Researcher: A tyrosine on a strand stands out among the charged side chains of this site on bL25, a large ribosomal subunit protein from Aeribacillus.

The target: MTAVIHAKERKSFTNSSRRKARKQGQIPAVIYGKKQENKAILVSESELLKILREQGRNAMLNIQLDGENHQALLYELQHDPMKNTIIHADFYVVDMDDEVDIEVPIVLIGEAKGVREGGVLQQTTHEVEVRAKPAHIPSAIEVDVTNLEIDDTIHVQDIQTDGQFKILDEPETVVATILPPENEDLDTADEQKSEEKEDGAVEE

The starting 71-residue minibinder: SEYTELDRKIYELSYIIIDKILNGEVPTRKMRPLRRKLGSLKYEADYVDTEEEAKEVIKSLDELLEEVRAQ

In silico complex, binder last:
């Protein structure tokens, strides 16, 4: 379901016009895209906040501007955490028939067999780059880890998709692994030995 | 005015960054630091009160544009 935001073209770029718009519950934004000339717009802060609460940051939006509807992604958002207000938003107008590249979070689901046996689940990749038509961008990629045992690793190539999007990350990229129980790792984690003492293990 | 130029540069730079990502030129995660720098400059621009302050943010936007184009 595509959420709707009402927008108005912003005709003035003075500091007083920005303050006036905020007093009226509006925030400055931009709308742009391959077929959309850059325009400064004003959007309702309350409508945008509602969408963020309900659909998250990867929301597809219908922006009503000057009697036209624009299908857009909420691409960027700036907010002031001290005031809990939105400073600025970026909307990218997409063609629903064209593919786009965007990061999508990976969410691990299920409880791994290895974790039940005392192992530790380590997730090394939290987002992957996805190519898809805008309507097919998932809000998250769910990866079932139920059958993973200690020392098992899941890679990007192991992620099953329904064919509506393509993961662009390298197939060999590690998503998650089940590490052996911590007590057995103390002698290696004291930097250790069974592997290399490495010394200053490199981390990502 | 410097205010108009400030807003125009923000829009232009936002477009350039997004176009590079969506056309597959640069991975989304590699552009993240530059997008965060632009976000900080949008925050500063929102609190600009004088043309001299606007000019300073414009200078920072020009520097960021060079970083973006180096990608």
């Amino acid at each position: 379901m595509t959420a709707v935001i009402h927008a108005k073209e912003r005709k003035s770029f003075t500091n007083s016009s920005r303050r006036k718009a905020r007093k009226q519950g509006q925030i400055p934004a931009v709308i742009y895209g391959k077929k959309q000339e850059n325009k400064a717009i004003l959007v309702s802060e309350s409508e945008l906040l509602k969408i963020l609460r309900e659909q998250g940051r990867n929301a597809m939006l219908n922006i009503q501007l000057d009697g036209e509807n624009h299908q857009a992604l909420l691409y960027e958002l700036q907010h002031d955490p001290m005031k809990n207000t939105i400073i600025h938003a970026d909307f990218y107008v997409v063609d629903m028939d064209d593919e786009v590249d965007i990061e999508v979070p990976i969410v691990l689901i299920g409880e791994a067999k290895g974790v039940r046996e005392g192992g530790v689940l380590q997730q090394t990749t939290h987002e992957v780059e996805v190519r898809a038509k805008p309507a097919h961008i998932p809000s998250a990629i769910e990866v079932d880890v139920t059958n993973l045992e200690i020392d098992d690793t899941i890679h990007v190539q192991d992620i099953q998709t329904d064919g509506q999007f393509k993961i662009l990350d390298e197939p060999e990229t590690v998503v998650a692994t089940i590490l052996p129980p911590e007590n057995e790792d103390l002698d290696t984690a004291d930097e250790q030995k069974s592997e290399e003492k490495e010394d200053g293990a490199v981390e990502e | 005015s410097e205010y108009t130029e400030l807003d125009r540069k923000i829009y232009e730079l936002s477009y350039i960054i997004i176009d590079k990502i969506l056309n597959g030129e640069v991975p989304t995660r590699k552009m993240r630091p530059l997008r965060r720098k632009l976000g900080s400059l949008k925050y500063e621009a929102d609190y600009v009160d004088t043309e001299e302050e606007a000019k300073e943010v414009i200078k920072s936007l020009d520097e960021l544009l060079e970083e973006v184009r180096a990608q």

Modeller: Every structure and binding outcome here is computed, not measured. That tyrosine is the target's Tyr32. The binder's first helix lies against it, while the second meets a more charged surface.

Researcher: Is a variant with threonine in place of both Asp7 and Ile21, glutamate in place of Leu22 and phenylalanine in place of Tyr47 tighter or looser?

Modeller: Neither, by prediction, so the start remains the working design. In the first helix, Thr7 loses salt bridges to the target's Arg10 and Arg18, and Thr21 only grazes target Tyr75. Glu22 adds hydrogen bonds to that tyrosine and the target's Asp101 backbone, which may compensate. Phe47 hardly engages.

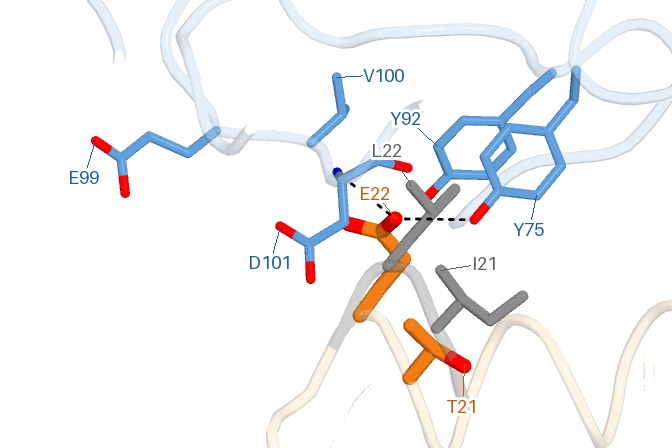
Glutamate in place of Leu22 and threonine in place of Ile21 near target Tyr75, Tyr92 and Asp101, with old side chains gray, new ones orange and target residues blue. Here and below, any dashes link polar atoms that lie close in one sampled model; the text counts only contacts that most of the models share.

Researcher: Do alanine in place of Ile18, tyrosine in place of Leu22, proline in place of Thr28 and glutamate in place of Lys42 do anything to binding?

Modeller: Not really, the prediction is neutral, and none is kept. The binder shifts: Ala18 and Tyr22 leave the target's Tyr92, and Glu42 cannot retain the salt bridge to target Asp90. New contacts, including Pro28 against target Tyr75, may offset this.

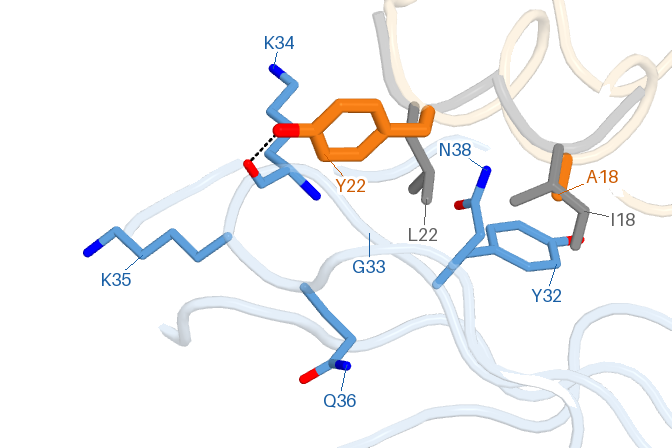
Tyrosine in place of Leu22 and alanine in place of Ile18 near target Tyr32, Lys34 and Asn38, with the old binder laid onto the new pose.

Researcher: Is tyrosine in place of Leu22, with isoleucine in place of Arg35, a downgrade?

Modeller: No, it models as a lateral move, and the working design stands. Tyr22 gives up leucine's packing on the target's Tyr92 and Val100. Ile35, in the second helix, cannot form a salt bridge with target Glu76, but the binder's Arg32 takes that over, perhaps cushioning the loss.

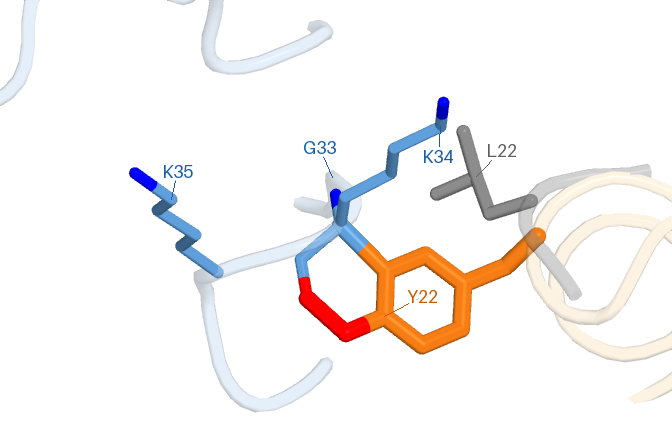
Tyrosine in place of Leu22 near target Gly33 and Lys34, with the old binder laid onto the new pose.

Researcher: Should I expect leucine in place of Ile18 and arginine in place of Lys42 to boost binding?

Modeller: Yes, a boost is predicted, and this becomes the working design. Leu18 stays against the target's Tyr32 and Tyr75, exchanging Tyr92 for Asp90. In the second helix, Arg42 trades lysine's salt bridge for hydrogen bonds to target Gln78 and His88, plausibly suiting its broader polar head. Neither edit can take sole credit.

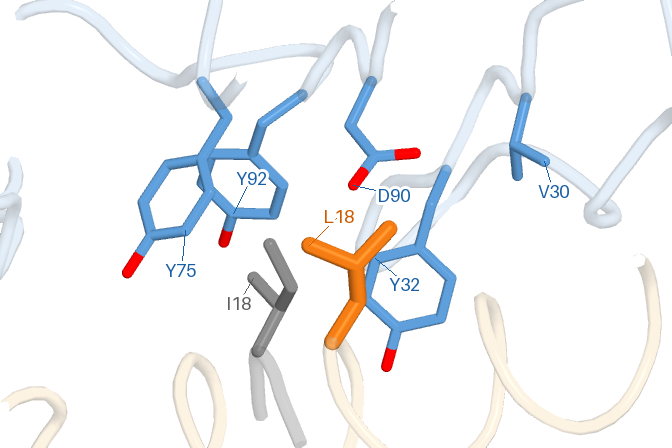
Leucine in place of Ile18 among target Tyr32, Tyr75, Asp90 and Tyr92.

Researcher: Would isoleucine in place of Asn23 and lysine in place of Arg32 mature affinity?

Modeller: No, predicted affinity erodes, so both are dropped. Ile23 loses asparagine's faint contact with target Tyr32, while Lys32 preserves the salt bridge to target Glu103. These small differences explain little, though the binder's Tyr11 also loses its hydrogen bond to target Asn38.

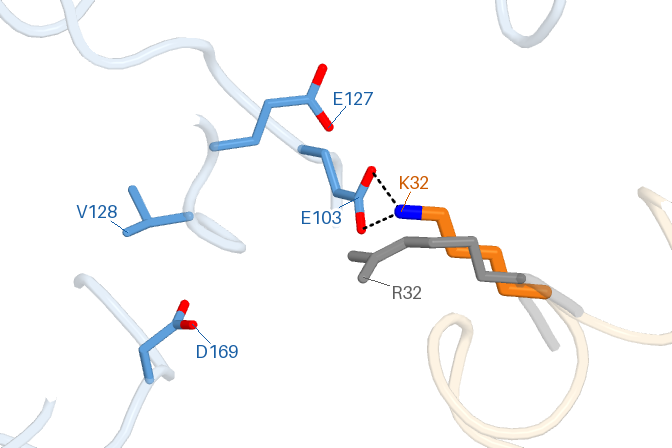
Lysine in place of Arg32 near target Glu103, Glu127 and Asp169.

Researcher: Does tryptophan in place of Tyr3, with histidine in place of Tyr15, improve or worsen binding?

Modeller: It worsens it in the model, and the pair is set aside. Trp3, like the tyrosine, only skims the target. Further along the first helix, His15 hydrogen-bonds to target Asn38 but no longer rests on target Tyr32, so lost aromatic packing may be the cost.

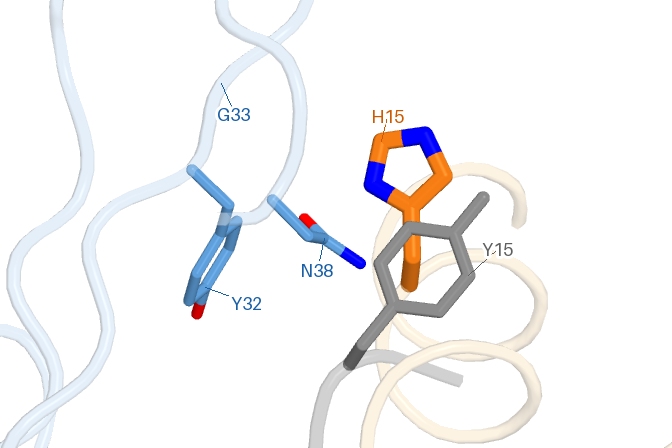
Histidine in place of Tyr15 beside target Tyr32 and Asn38.

Researcher: Take alanine in place of Arg29, glutamate in place of Arg42, histidine in place of Tyr43 and glycine in place of Ala45. Tighter or looser?

Modeller: Looser, as computed, so the working design holds. The binder shifts, and Ala29 loses the salt bridge to target Glu129. Glu42 abandons the target's Gln78 and His88 for its Arg10, His43 retains only target Ile87, and Gly45 may loosen the second helix. The blame cannot be divided.

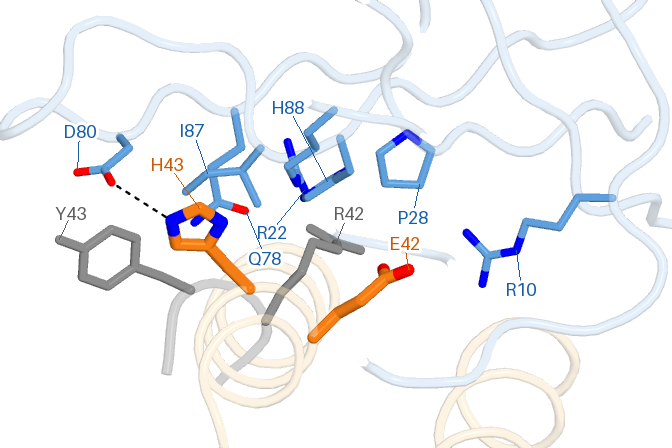
Histidine in place of Tyr43 and glutamate in place of Arg42 near target Arg10, Gln78, Ile87 and His88.

Researcher: Do aspartate in place of Arg8, leucine in place of both Tyr11 and Pro27, and alanine in place of Arg35 affect binding?

Modeller: Yes, they sharply weaken it in the prediction, and all are discarded. No reliable binding arrangement emerges. In the working design, Arg8 and the loop's Pro27 are peripheral, but Tyr11 packs against the target's Phe13, Val30, Lys39 and Ala40, and Arg35 pairs with its Glu76 and Glu103. Since an earlier variant tolerates losing Arg35, Tyr11 is the likelier suspect.

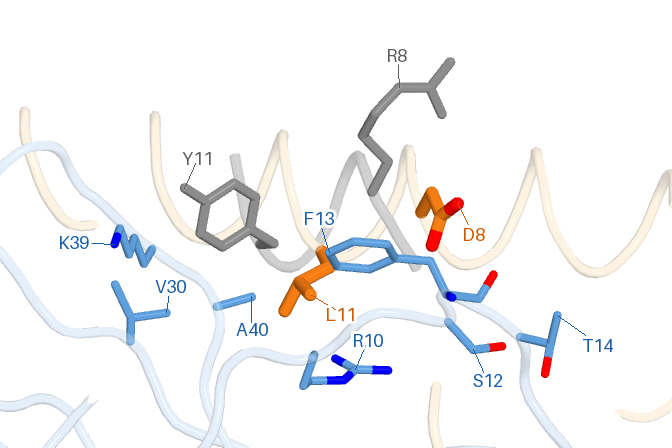
Leucine in place of Tyr11 and aspartate in place of Arg8 near target Phe13, Val30 and Ala40, with the variant laid onto the earlier pose.

Researcher: Should tyrosine in place of Asp46 be considered a downgrade?

Modeller: No, predicted binding is about level, and it is not adopted. This second-helix position gives up salt bridges to the target's Arg18 and Arg22 but packs against its Arg22 and Ile87, apparently an even exchange.

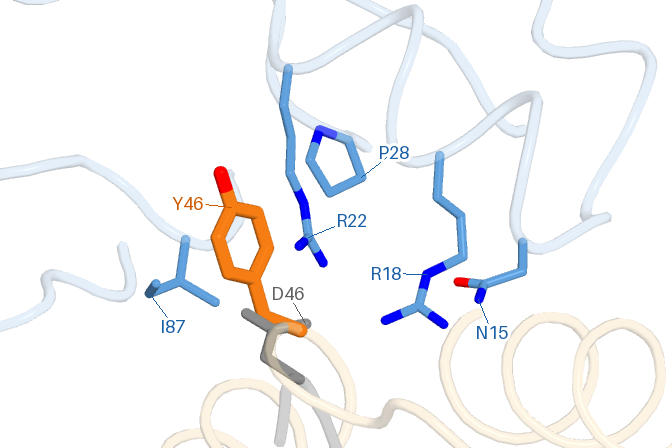
Tyrosine in place of Asp46 beside target Arg18, Arg22 and Ile87.

Researcher: Is phenylalanine in place of Leu22 likely to boost binding?

Modeller: Yes, the model expects a boost, making this the working design. Phe22 meets the same target tyrosines as leucine, Tyr32, Tyr75 and Tyr92, and its backbone gains a hydrogen bond to target Lys34. A nonpolar ring probably fills this aromatic patch better. The earlier Tyr22 variants, with a hydroxyl and different neighbours, point elsewhere.

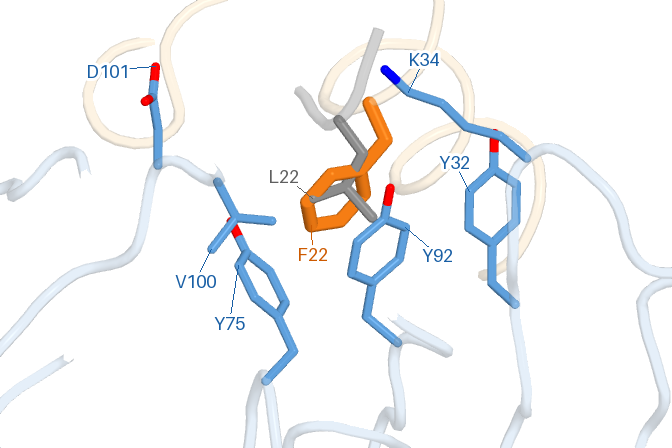
Phenylalanine in place of Leu22 among target Tyr32, Lys34, Tyr75 and Tyr92.

Researcher: Would proline in place of Phe22 count as affinity-maturing?

Modeller: No, modelled affinity falls steeply, so phenylalanine stays. Of the target's three tyrosines, Pro22 reaches only Tyr92, and the binder's Asp19 and Asn23 lose contacts with target Tyr32. Lacking a backbone NH, proline may also distort the end of the helix.

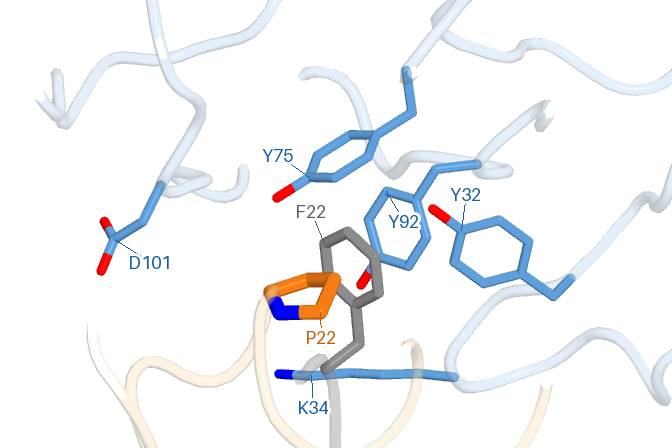
Proline in place of Phe22 near target Tyr32, Tyr75 and Tyr92.

Researcher: Do phenylalanine in place of Tyr11 and tyrosine in place of Asp46 improve or worsen binding?

Modeller: Neither, the prediction looks neutral, and the working design is unchanged. Phe11 loses the hydrogen bond to the target's Asn38 backbone but still covers its Val30, Lys39 and Ala40, suggesting the ring matters more than the hydroxyl. Tyr46 again swaps salt bridges for packing.

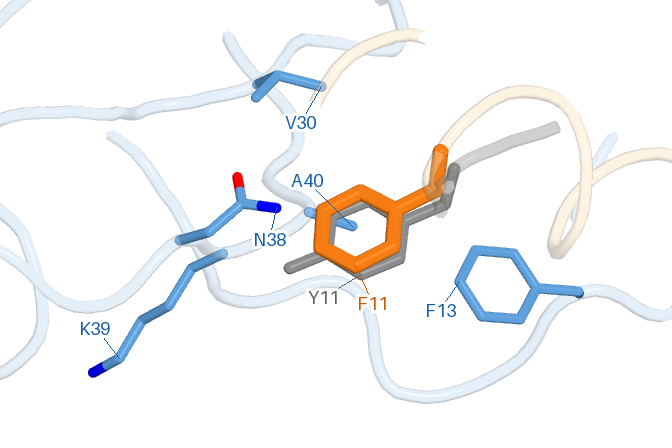
Phenylalanine in place of Tyr11 near target Val30, Asn38, Lys39 and Ala40.

Researcher: With threonine in place of Ser14, leucine in place of Ile21, serine in place of Pro27 and tyrosine in place of Asp46, is binding tighter or looser?

Modeller: Tighter, by prediction, and all four enter the working design. Thr14, one methyl larger, now packs against target Val30. Leu21 keeps target Tyr75, Ser27 has no lasting contact, and Tyr46 lies on the target's Arg22, Thr85 and Ile87. Tyr46 alone is neutral, so the gain probably needs its companions.

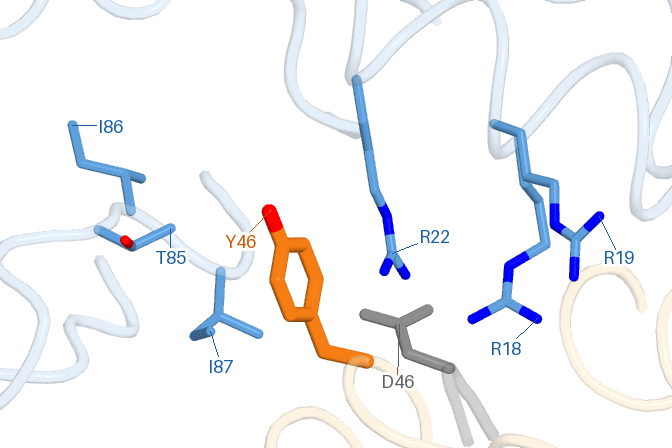
Tyrosine in place of Asp46 beside target Arg22, Thr85 and Ile87.

Researcher: Do lysine in place of Arg32 and phenylalanine in place of Tyr43 change binding at all?

Modeller: Yes, they strengthen it in the model, and both are carried forward. Lys32 pairs with the target's Glu103 instead of its Glu129 and Asp169. Phe43 loses a hydrogen bond to target Asp80 but extends its packing to target Gln78 and His79. Lys32 also appears in a losing variant, so Phe43 may be responsible, though it is not isolated.

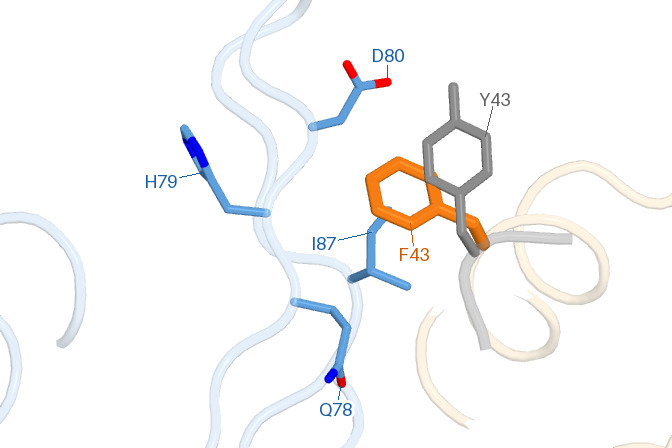
Phenylalanine in place of Tyr43 against target Gln78, His79, Asp80 and Ile87.

Researcher: Is glycine in place of Ile10 a downgrade?

Modeller: Yes, a large predicted downgrade, and it is rejected. Ile10 only brushes target His88 and glycine holds no contact, which hardly explains the drop. Glycine may destabilize the first helix, where neighbouring Tyr11 loses its contacts with the target's Asn38 and Lys39.

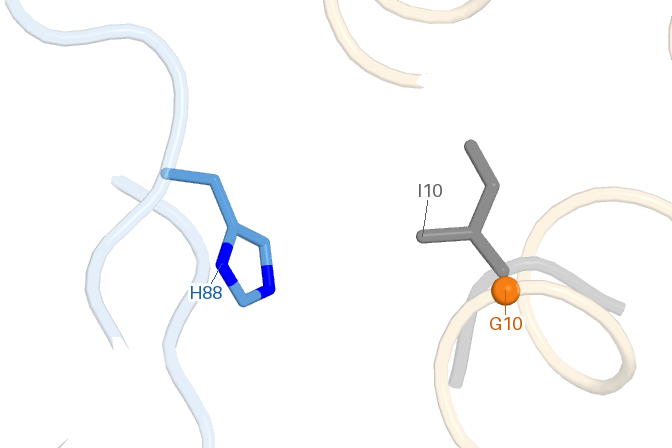
Glycine in place of Ile10 near target His88.

Researcher: Which design is best overall?

Modeller: The working design, predicted to bind far better than the start, with a confidently modelled interface: SEYTELDRKIYELTYIILDKLFNGEVSTRKMKPLRRKLGSLRFEAYYVDTEEEAKEVIKSLDELLEEVRAQ

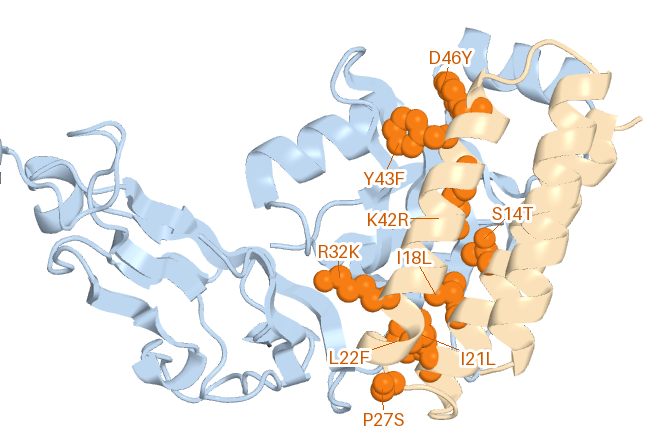
The whole final complex, with the target pale blue, the binder pale orange and side chains that differ from the start as orange spheres.

Researcher: What does this target want from a binder?

Modeller: The predictions favor nonpolar packing from the first helix: an aromatic ring at position 11 and threonine at 14 over target Val30, then Tyr15, Leu18, Leu21 and Phe22 across the patch formed by the target's Tyr32, Tyr75 and Tyr92. Of these, only Phe22 is isolated as a gain.

On the second helix, they favor positive side chains at 29, 32 and 35 facing the target's acidic residues, arginine at 42 by its Gln78, His88 and Asp90, and phenylalanine at 43 against its Ile87. Position 46 accepts aspartate or tyrosine. Avoid proline at 22 and glycine at 10, and be wary of removing the ring at 11. Even a residue that scarcely meets the target may support the helix that does.